# Shaping a minibinder against nitrogen regulatory protein PII 1

The starting design is a 72-residue minibinder that lays one edge of its β-sheet alongside a strand of its target, bacterial nitrogen regulatory protein PII 1. All structures and binding outcomes here come from computation, not measurement.

Target sequence: MQPSARNGAAQTDRAKPHKGRISPTAGAAVLLQATQDKGEHQMQMIRTIIRPEKTTEVLSELMSAGFPAVTKLDVVGRGKQKGIMVGDVQYDEIPKQMLMLVVNDEDKDDAVRVILRVARTGENGHYGDGRVFVSSVSEAWTISTGKAGL

Starting binder sequence: MKKYENKKFTLDEAEEVAEELLKGEDGVVEFENEKGNILYYVVDDGDPEVFVPKEALDDEFYVVKLNKFFDD

Structure prediction before any mutation:
């Protein structure tokens, strides 16, 4: 029951976009949700850069939290060195993984919280554990159906 | 950012541009190549880092966004 029909276009109270499984191997799946338009939910793109060895656990926890549609991309990180060597080898490029997902506005904090908790190393985190970038998504379209929206 | 609109930069040039755009403040500058890959230049507590897709290391980028952490 949820007839907030007036505003009602967006009675998101429980109508969760709890979706079915979407294969994360489909690199294009990230482009799925056009905003339905004015006055309704907006979507957020979450791009997080994490240590490669944390990827499986982050994906698993995101799936458990209701975010199974995630795209992976190999990235490199480069730190600006101020004449400091790290160990016996100077590395200018450090492998990282980017995970990308699009979520509704109301789900964004939950997804970010999972990422921040799981991608951290140790109890207190360490430099290089990663970053989370969030940006707005105004439209998404499903290629196979040609339809806008989720 | 107007100064750099419509100009393309290599990775090393983008780092120099980002440092000038941030003017010593913490923040993030985003660049994009023609394929839509994003390069992030981030400074937090004065420590710069660059993140770029592996396939785009040799590409050229143009600046698309500047966000300073202090100057919200």
């Amino acid at each position: 029951m949820q007839p907030s029909a007036r505003n009602g276009a967006a009675q998101t109270d429980r109508a969760k976009p709890h979706k079915g499984r979407i294969s994360p191997t489909a690199g294009a799946a990230v482009l799925l949700q056009a905003t339905q338009d004015k006055g309704e939910h907006q979507m957020q793109m979450i791009r997080t850069i994490i240590r490669p060895e944390k990827t499986t656990e982050v994906l698993s926890e995101l799936m458990s939290a209701g975010f199974p549609a995630v795209t992976k991309l190999d990235v490199v990180g480069r730190g600006k060195q101020k004449g400091i060597m790290v160990g016996d080898v100077q590395y200018d490029e450090i492998p990282k993984q980017m995970l990308m997902l699009v979520v509704n506005d109301e789900d964004k904090d939950d997804a970010v919280r999972v990422i921040l908790r799981v991608a951290r190393t140790g109890e207190n985190g360490h430099y290089g554990d990663g970053r989370v970038f969030v940006s707005s998504v105004s439209e998404a379209w499903t290629i196979s159906t040609g339809k806008a929206g989720l | 950012m107007k100064k750099y609109e419509n100009k393309k930069f290599t990775l090393d040039e983008a780092e120099e541009v980002a440092e000038e755009l941030l003017k010593g403040e913490d923040g993030v500058v985003e660049f994009e190549n023609e394929k839509g890959n994003i390069l992030y230049y981030v400074v937090d507590d004065g420590d710069p880092e660059v993140f770029v897709p592996k396939e785009a290391l040799d590409d050229e980028f143009y600046v698309v966004k500047l966000n300073k952490f202090f100057d919200d």

Binder residues Pro48, Val50, Val52 and Lys54, in and just after the third strand, form backbone hydrogen bonds with target Lys80, Arg78, Val76 and Asp74, respectively. Between them, binder Phe51 rests against target Ile49, Gly77 and Arg131, while binder Tyr40 and Val42 cover target Phe133. Salt bridges flank this center: binder Asp12 pairs with target Arg78, binder Glu15 and Glu19 with target Lys80, and binder Asp44 and Glu49 with target Arg131.

Each variant is made from and compared with the reference, the best design up to that point. Below, residues belong to the binder unless marked as the target's.

## The central sheet and the first helix

The first variant, Glu15Ile/Ile38Phe, is predicted to impair binding. In the reference, Glu15 forms a salt bridge from the helix to target Lys80, and Ile38 on the second strand grazes target Arg47. The variant removes a charge and adds a bulky ring, but it cannot be placed reliably on the target, leaving the responsible mutation unclear.

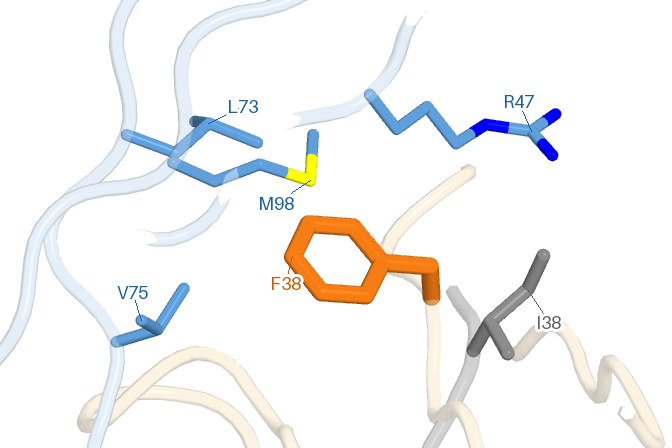
Ile38Phe near target Arg47 and Met98, with the old side chain in gray, the new one in orange and target residues in blue. In every panel, a dashed line is a polar contact in that particular model; some don't hold up in repeat predictions, and the text doesn't count them.

Tyr40Phe/Val50Ile is expected to reduce affinity. Tyr40 lies against target Met98 and Phe133, and Val50 pairs its backbone with target Arg78. Losing a hydroxyl and adding one carbon look conservative, yet no dependable complex emerges. One or both sites may be sensitive to small changes.

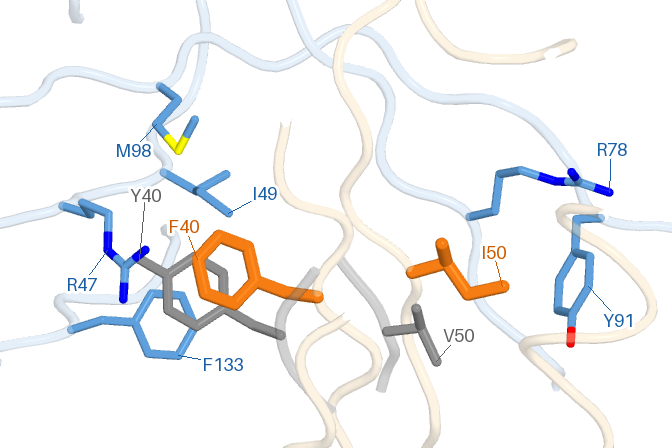
Tyr40Phe/Val50Ile among target Arg78, Met98 and Phe133.

Phe51Glu/Val52Ile is predicted to be harmful. Its binding geometry is uncertain, but isoleucine could in principle keep the backbone bond from position 52 to target Val76. The likelier problem is replacing the ring against target Ile49 with a carboxylate, which is costly to remove from water.

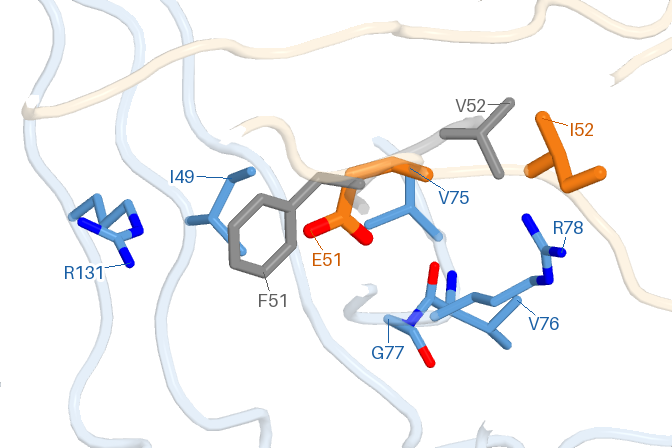
Phe51Glu/Val52Ile beside target Ile49, Val76 and Arg131.

The pair Tyr41Glu/Phe51Leu is predicted to impair binding. Tyr41 only brushes target Lys80, whereas Phe51 is central. Leucine retains hydrophobicity without the broad, flat ring, so shape may matter here. With no trustworthy placement and a new charge at position 41, that remains an inference.

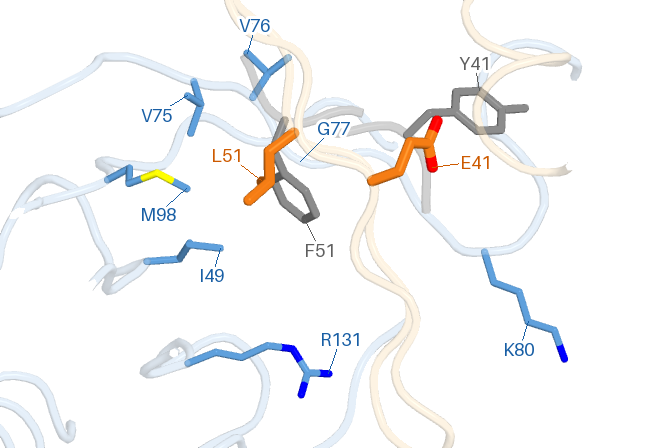
Tyr41Glu/Phe51Leu with target Ile49, Lys80 and Arg131.

Glu15Ile/Asp47Val is predicted to improve binding and replaces the starting design as the reference. Where Asp47 hardly reached target Tyr127, Val47 settles against it, offering a nonpolar surface to an aromatic side chain. Ile15 gives up the salt bridge to target Lys80 and just grazes target Arg78, and Glu49 loses its bridge to target Arg131. The new packing may outweigh these losses. Since Glu15Ile is acceptable here, Ile38Phe becomes the stronger suspect in the first variant.

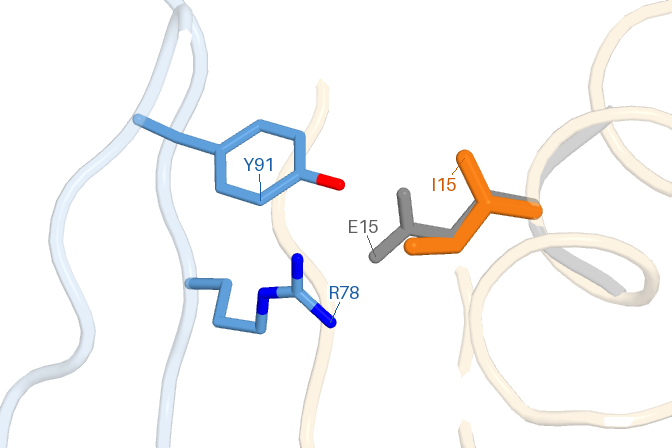
Glu15Ile near target Arg78 and Tyr91, with the old binder overlaid on the new pose.

## The second strand and the periphery

Asn37Leu/Leu39Met is expected to enhance affinity greatly, and both mutations are carried forward. Neither original residue has a lasting target contact. Afterward, Leu37 lightly touches target Leu73 and Met39 still has no partner. The binder shifts, however, and Glu49 gains packing against target Tyr127 and recovers its salt bridge to target Arg131. The benefit may come from this reseating, since the direct contact seems too small to explain it.

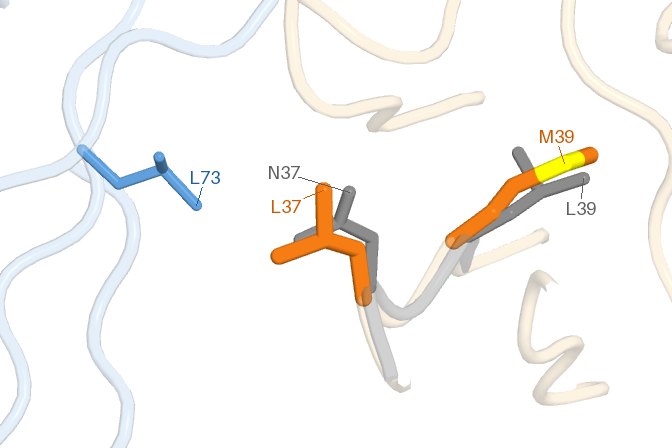
Asn37Leu/Leu39Met near target Leu73, with the old binder overlaid on the new pose.

Against this new reference, Asp12Glu/Lys65Ser is predicted to be harmless but brings no gain, so it is not kept. Asp12 by now has no stable target contact. The longer glutamate reaches target Arg78 as the binder shifts, while position 65 stays unengaged. An extra salt bridge need not add much, perhaps because exposed charges already interact well with water.

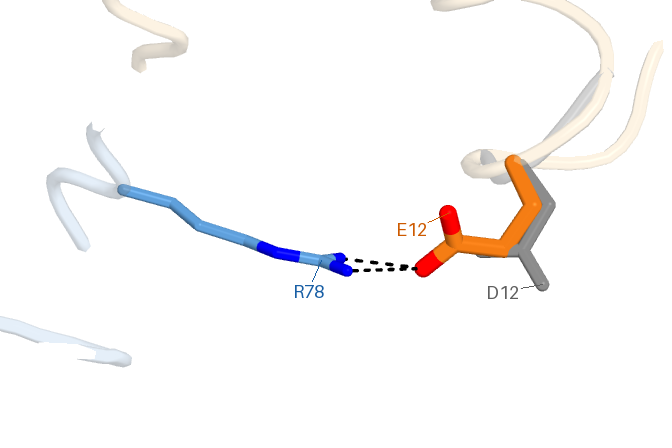
Asp12Glu and target Arg78, with the old binder overlaid on the new pose.

Lys65His/Asn67Lys is expected to leave affinity about the same, and the reference stands. Both positions lie on the fourth strand and make no persistent contact before or after, which may explain why moving a positive charge between them matters little.

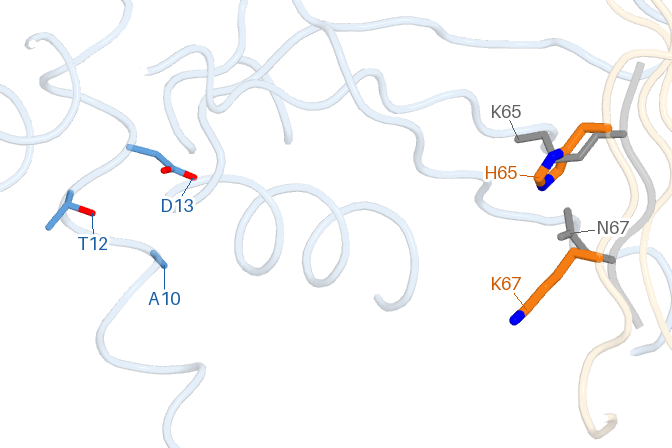
Lys65His/Asn67Lys with target Ala10, Thr12 and Asp13.

## The hydrophobic center

Phe51Arg/Asp71Thr is predicted to be very harmful. Asp71 sits in the tail without a target partner, but Phe51 presses against target Ile49 and Arg131. The variant has no reliable bound arrangement. Arginine plausibly suits neither neighbor, bringing a charge to the isoleucine and repelling the target's arginine.

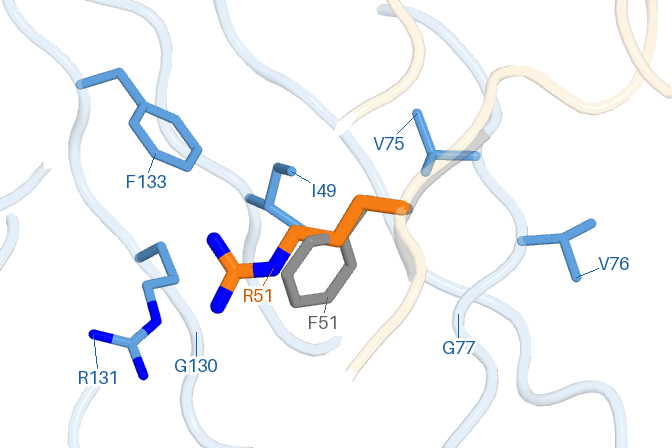
Phe51Arg near target Ile49 and Arg131, with the variant overlaid on the earlier pose.

Phe51Tyr/Glu55Tyr is expected to reduce affinity. Tyr51 keeps the contacts with target Ile49 and Arg131 and adds target Gly77, while loop position 55 trades a faint touch on target Leu73 for one on target Asp74. These contacts do not explain the loss, though burying the hydroxyl of Tyr51 could carry a cost.

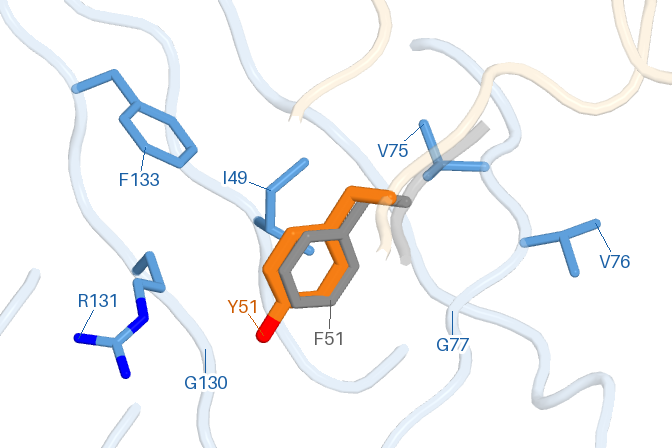
Phe51Tyr among target Ile49, Gly77 and Arg131.

Glu30Leu/Tyr40Ala is predicted to impair binding severely. Glu30 has no regular target contact, whereas Tyr40 covers target Phe133. No convincing complex is found for the variant. Cutting the ring back to a methyl group probably leaves that hydrophobic surface uncovered, although an effect of Leu30 cannot be excluded.

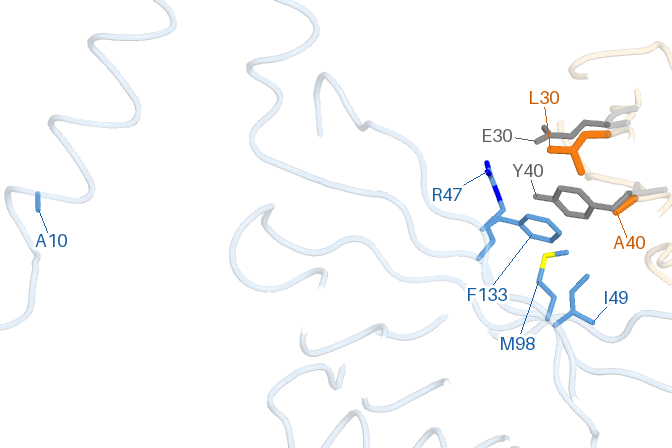
Glu30Leu/Tyr40Ala with target Arg47, Met98 and Phe133.

The combination Pro53Ala/Phe69Leu is predicted to be harmful. Alanine meets target Leu73 as proline did, and position 69 stays off the interface. Val28 even gains contact with target Phe133, and Glu49 a hydrogen bond to target Tyr127. The cause may instead lie within the binder, in proline's backbone rigidity or the packing of Phe69.

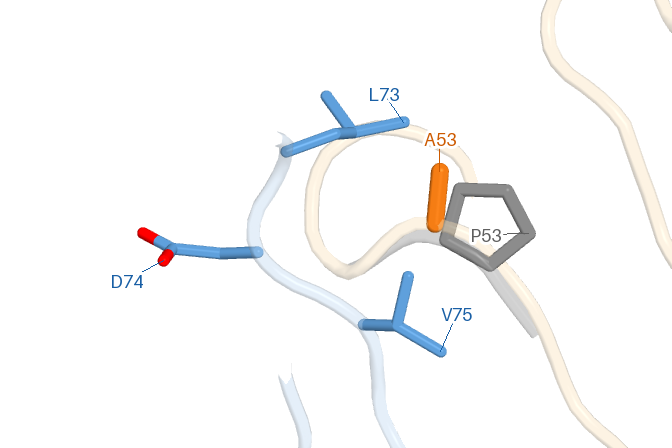
Pro53Ala beside target Leu73, Asp74 and Val75.

## The charged rim and the loops

Asp12Glu/Asn67His is predicted to be harmless, without earning a place in the reference. Neither position holds a target contact before or after, although Val47 picks up target Lys80. This time Glu12 forms no bridge to target Arg78, suggesting that the pairing is easily made and broken.

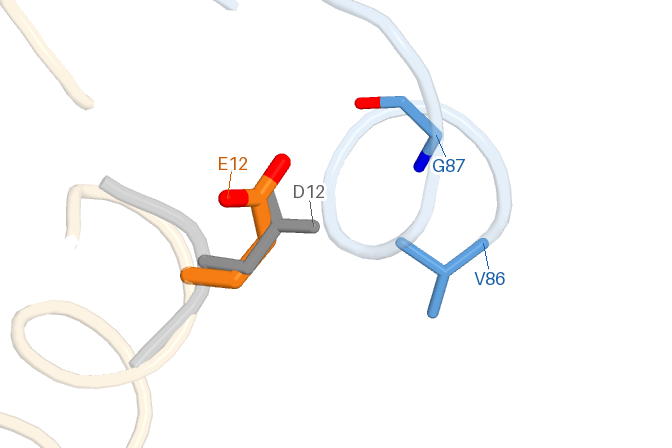
Asp12Glu with target Val86 and Gly87.

With Asp44Glu/Val47Trp, affinity is expected to stay much the same, and neither mutation is kept. Glu44 preserves both the packing and the salt bridge with target Arg131, so either acid appears to serve. Trp47 loses valine's contact with target Tyr127, while Pro48 gains a backbone hydrogen bond to target Lys80. These changes may offset each other.

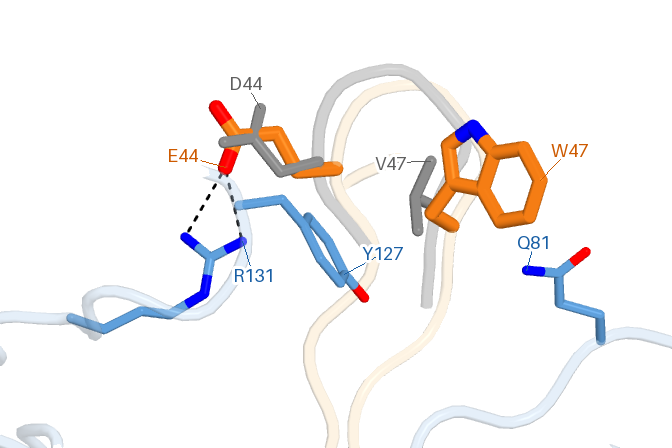
Asp44Glu/Val47Trp near target Gln81, Tyr127 and Arg131.

Asn6Gly/Leu57Glu is predicted to be helpful and becomes the reference. Loop position 6 has no target partner in either form. Glu57 still leans on target Val76, as leucine did, but brings its charge close to target Glu93, which would normally be unfavorable. Meanwhile the binder shifts and Ile15 comes to rest on target Lys80. That adjustment, or glycine's backbone freedom, may explain the gain, but neither mutation can take the credit alone.

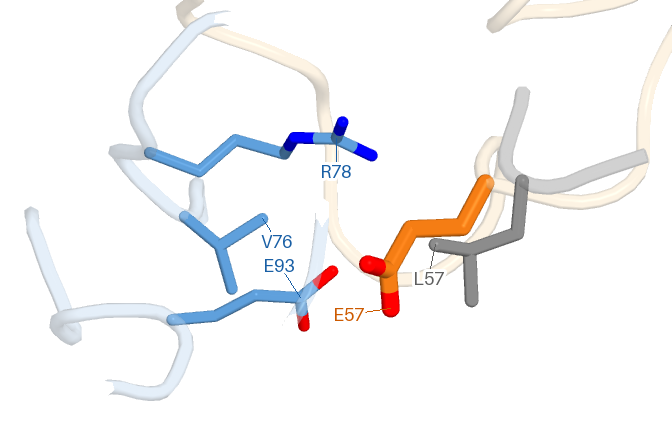
Leu57Glu with target Val76, Arg78 and Glu93.

## The fourth strand and the tail

Val64Ile/Lys65Ser is expected to reduce affinity sharply. Neither original residue engages the target, and the variant's placement is unreliable, so contacts offer no explanation. Because Lys65Ser was tolerated in an earlier background, suspicion falls on Val64Ile, whose extra bulk might disturb the binder's own fold.

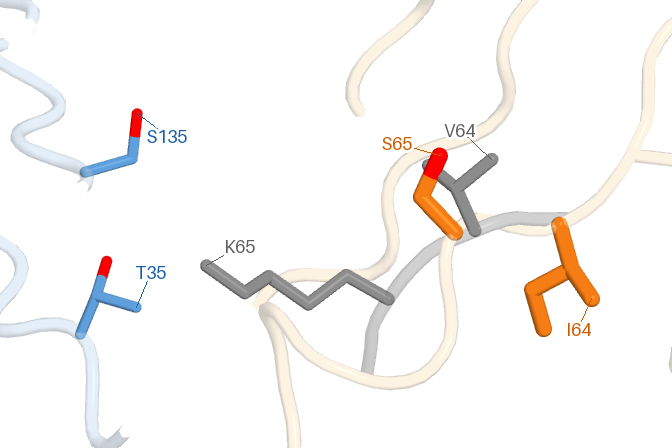
Val64Ile/Lys65Ser near target Thr35 and Ser135, with the variant overlaid on the earlier pose.

Lys7Gln/Lys65Glu is predicted to impair binding. Both sites remain without target partners, yet target Lys80 loses its packing with Ile15 and Pro48 and its salt bridge with Glu19. The effect seems indirect, possibly a result of making an already acidic binder more negative.

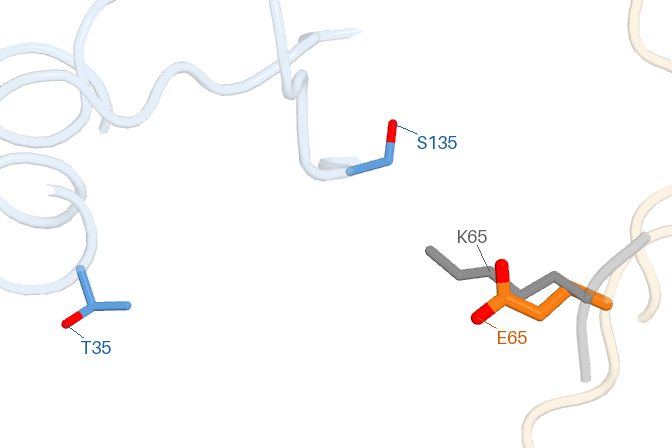
Lys65Glu with target Thr35 and Ser135.

Phe69Tyr/Asp72His is predicted to be harmless but no better, leaving the reference unchanged. These tail positions form no lasting target contact with either the old or the new side chains, consistent with the neutral outcome.

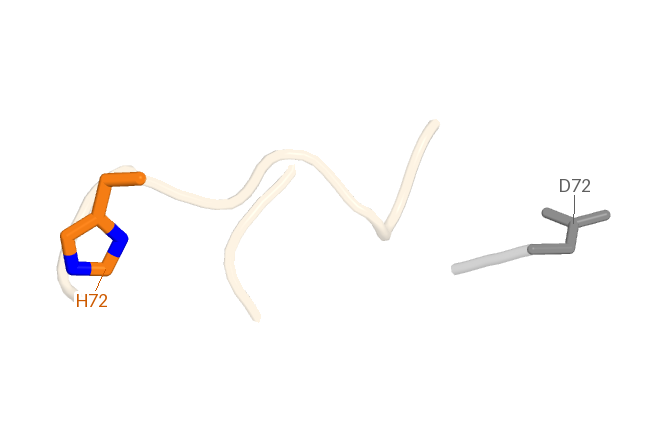
Asp72His, with the old binder overlaid on the new pose and no target residue near enough to draw.

## The whole interface

The best design overall carries Asn6Gly/Glu15Ile/Asn37Leu/Leu39Met/Asp47Val/Leu57Glu. It is predicted to bind far better than the starting design, and its interface is modelled with confidence.

Final binder sequence: MKKYEGKKFTLDEAIEVAEELLKGEDGVVEFENEKGLIMYYVVDDGVPEVFVPKEAEDDEFYVVKLNKFFDD

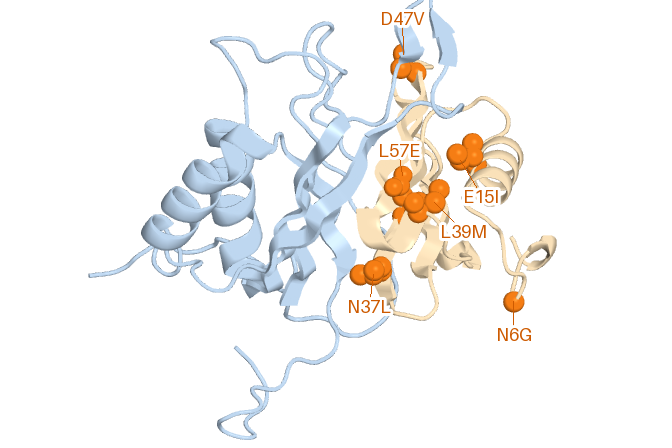
The final complex, with the target in pale blue, the binder in pale orange and side chains that differ from the start as orange spheres.

The predictions favor a binder that extends the target's sheet, with Val50, Val52 and Lys54 bonding through their backbones to target Arg78, Val76 and Asp74. Beside that seam they favor phenylalanine at position 51, against target Ile49, Gly77 and Arg131, and tyrosine at position 40, over target Met98 and Phe133. Every variant altering either ring fares worse, though each includes a second mutation. Smaller nonpolar residues complete the patch: Val28 and Val42 on target Phe133, Ile38 on target Arg47, and Pro53 on target Leu73.

At the rim, the favored design has acids at positions 44 and 49 for target Arg131, at 19 for target Lys80, and less consistently engaged at 12 for target Arg78. Nonpolar side chains are favored in pairs at positions 15 and 47 and at 37 and 39, as is glycine at 6 together with glutamate at 57. The predictions argue against putting charge at position 51, removing the ring at 40, or counting on an extra salt bridge to help. They also caution against treating sites outside the interface, such as Val64, as free to change.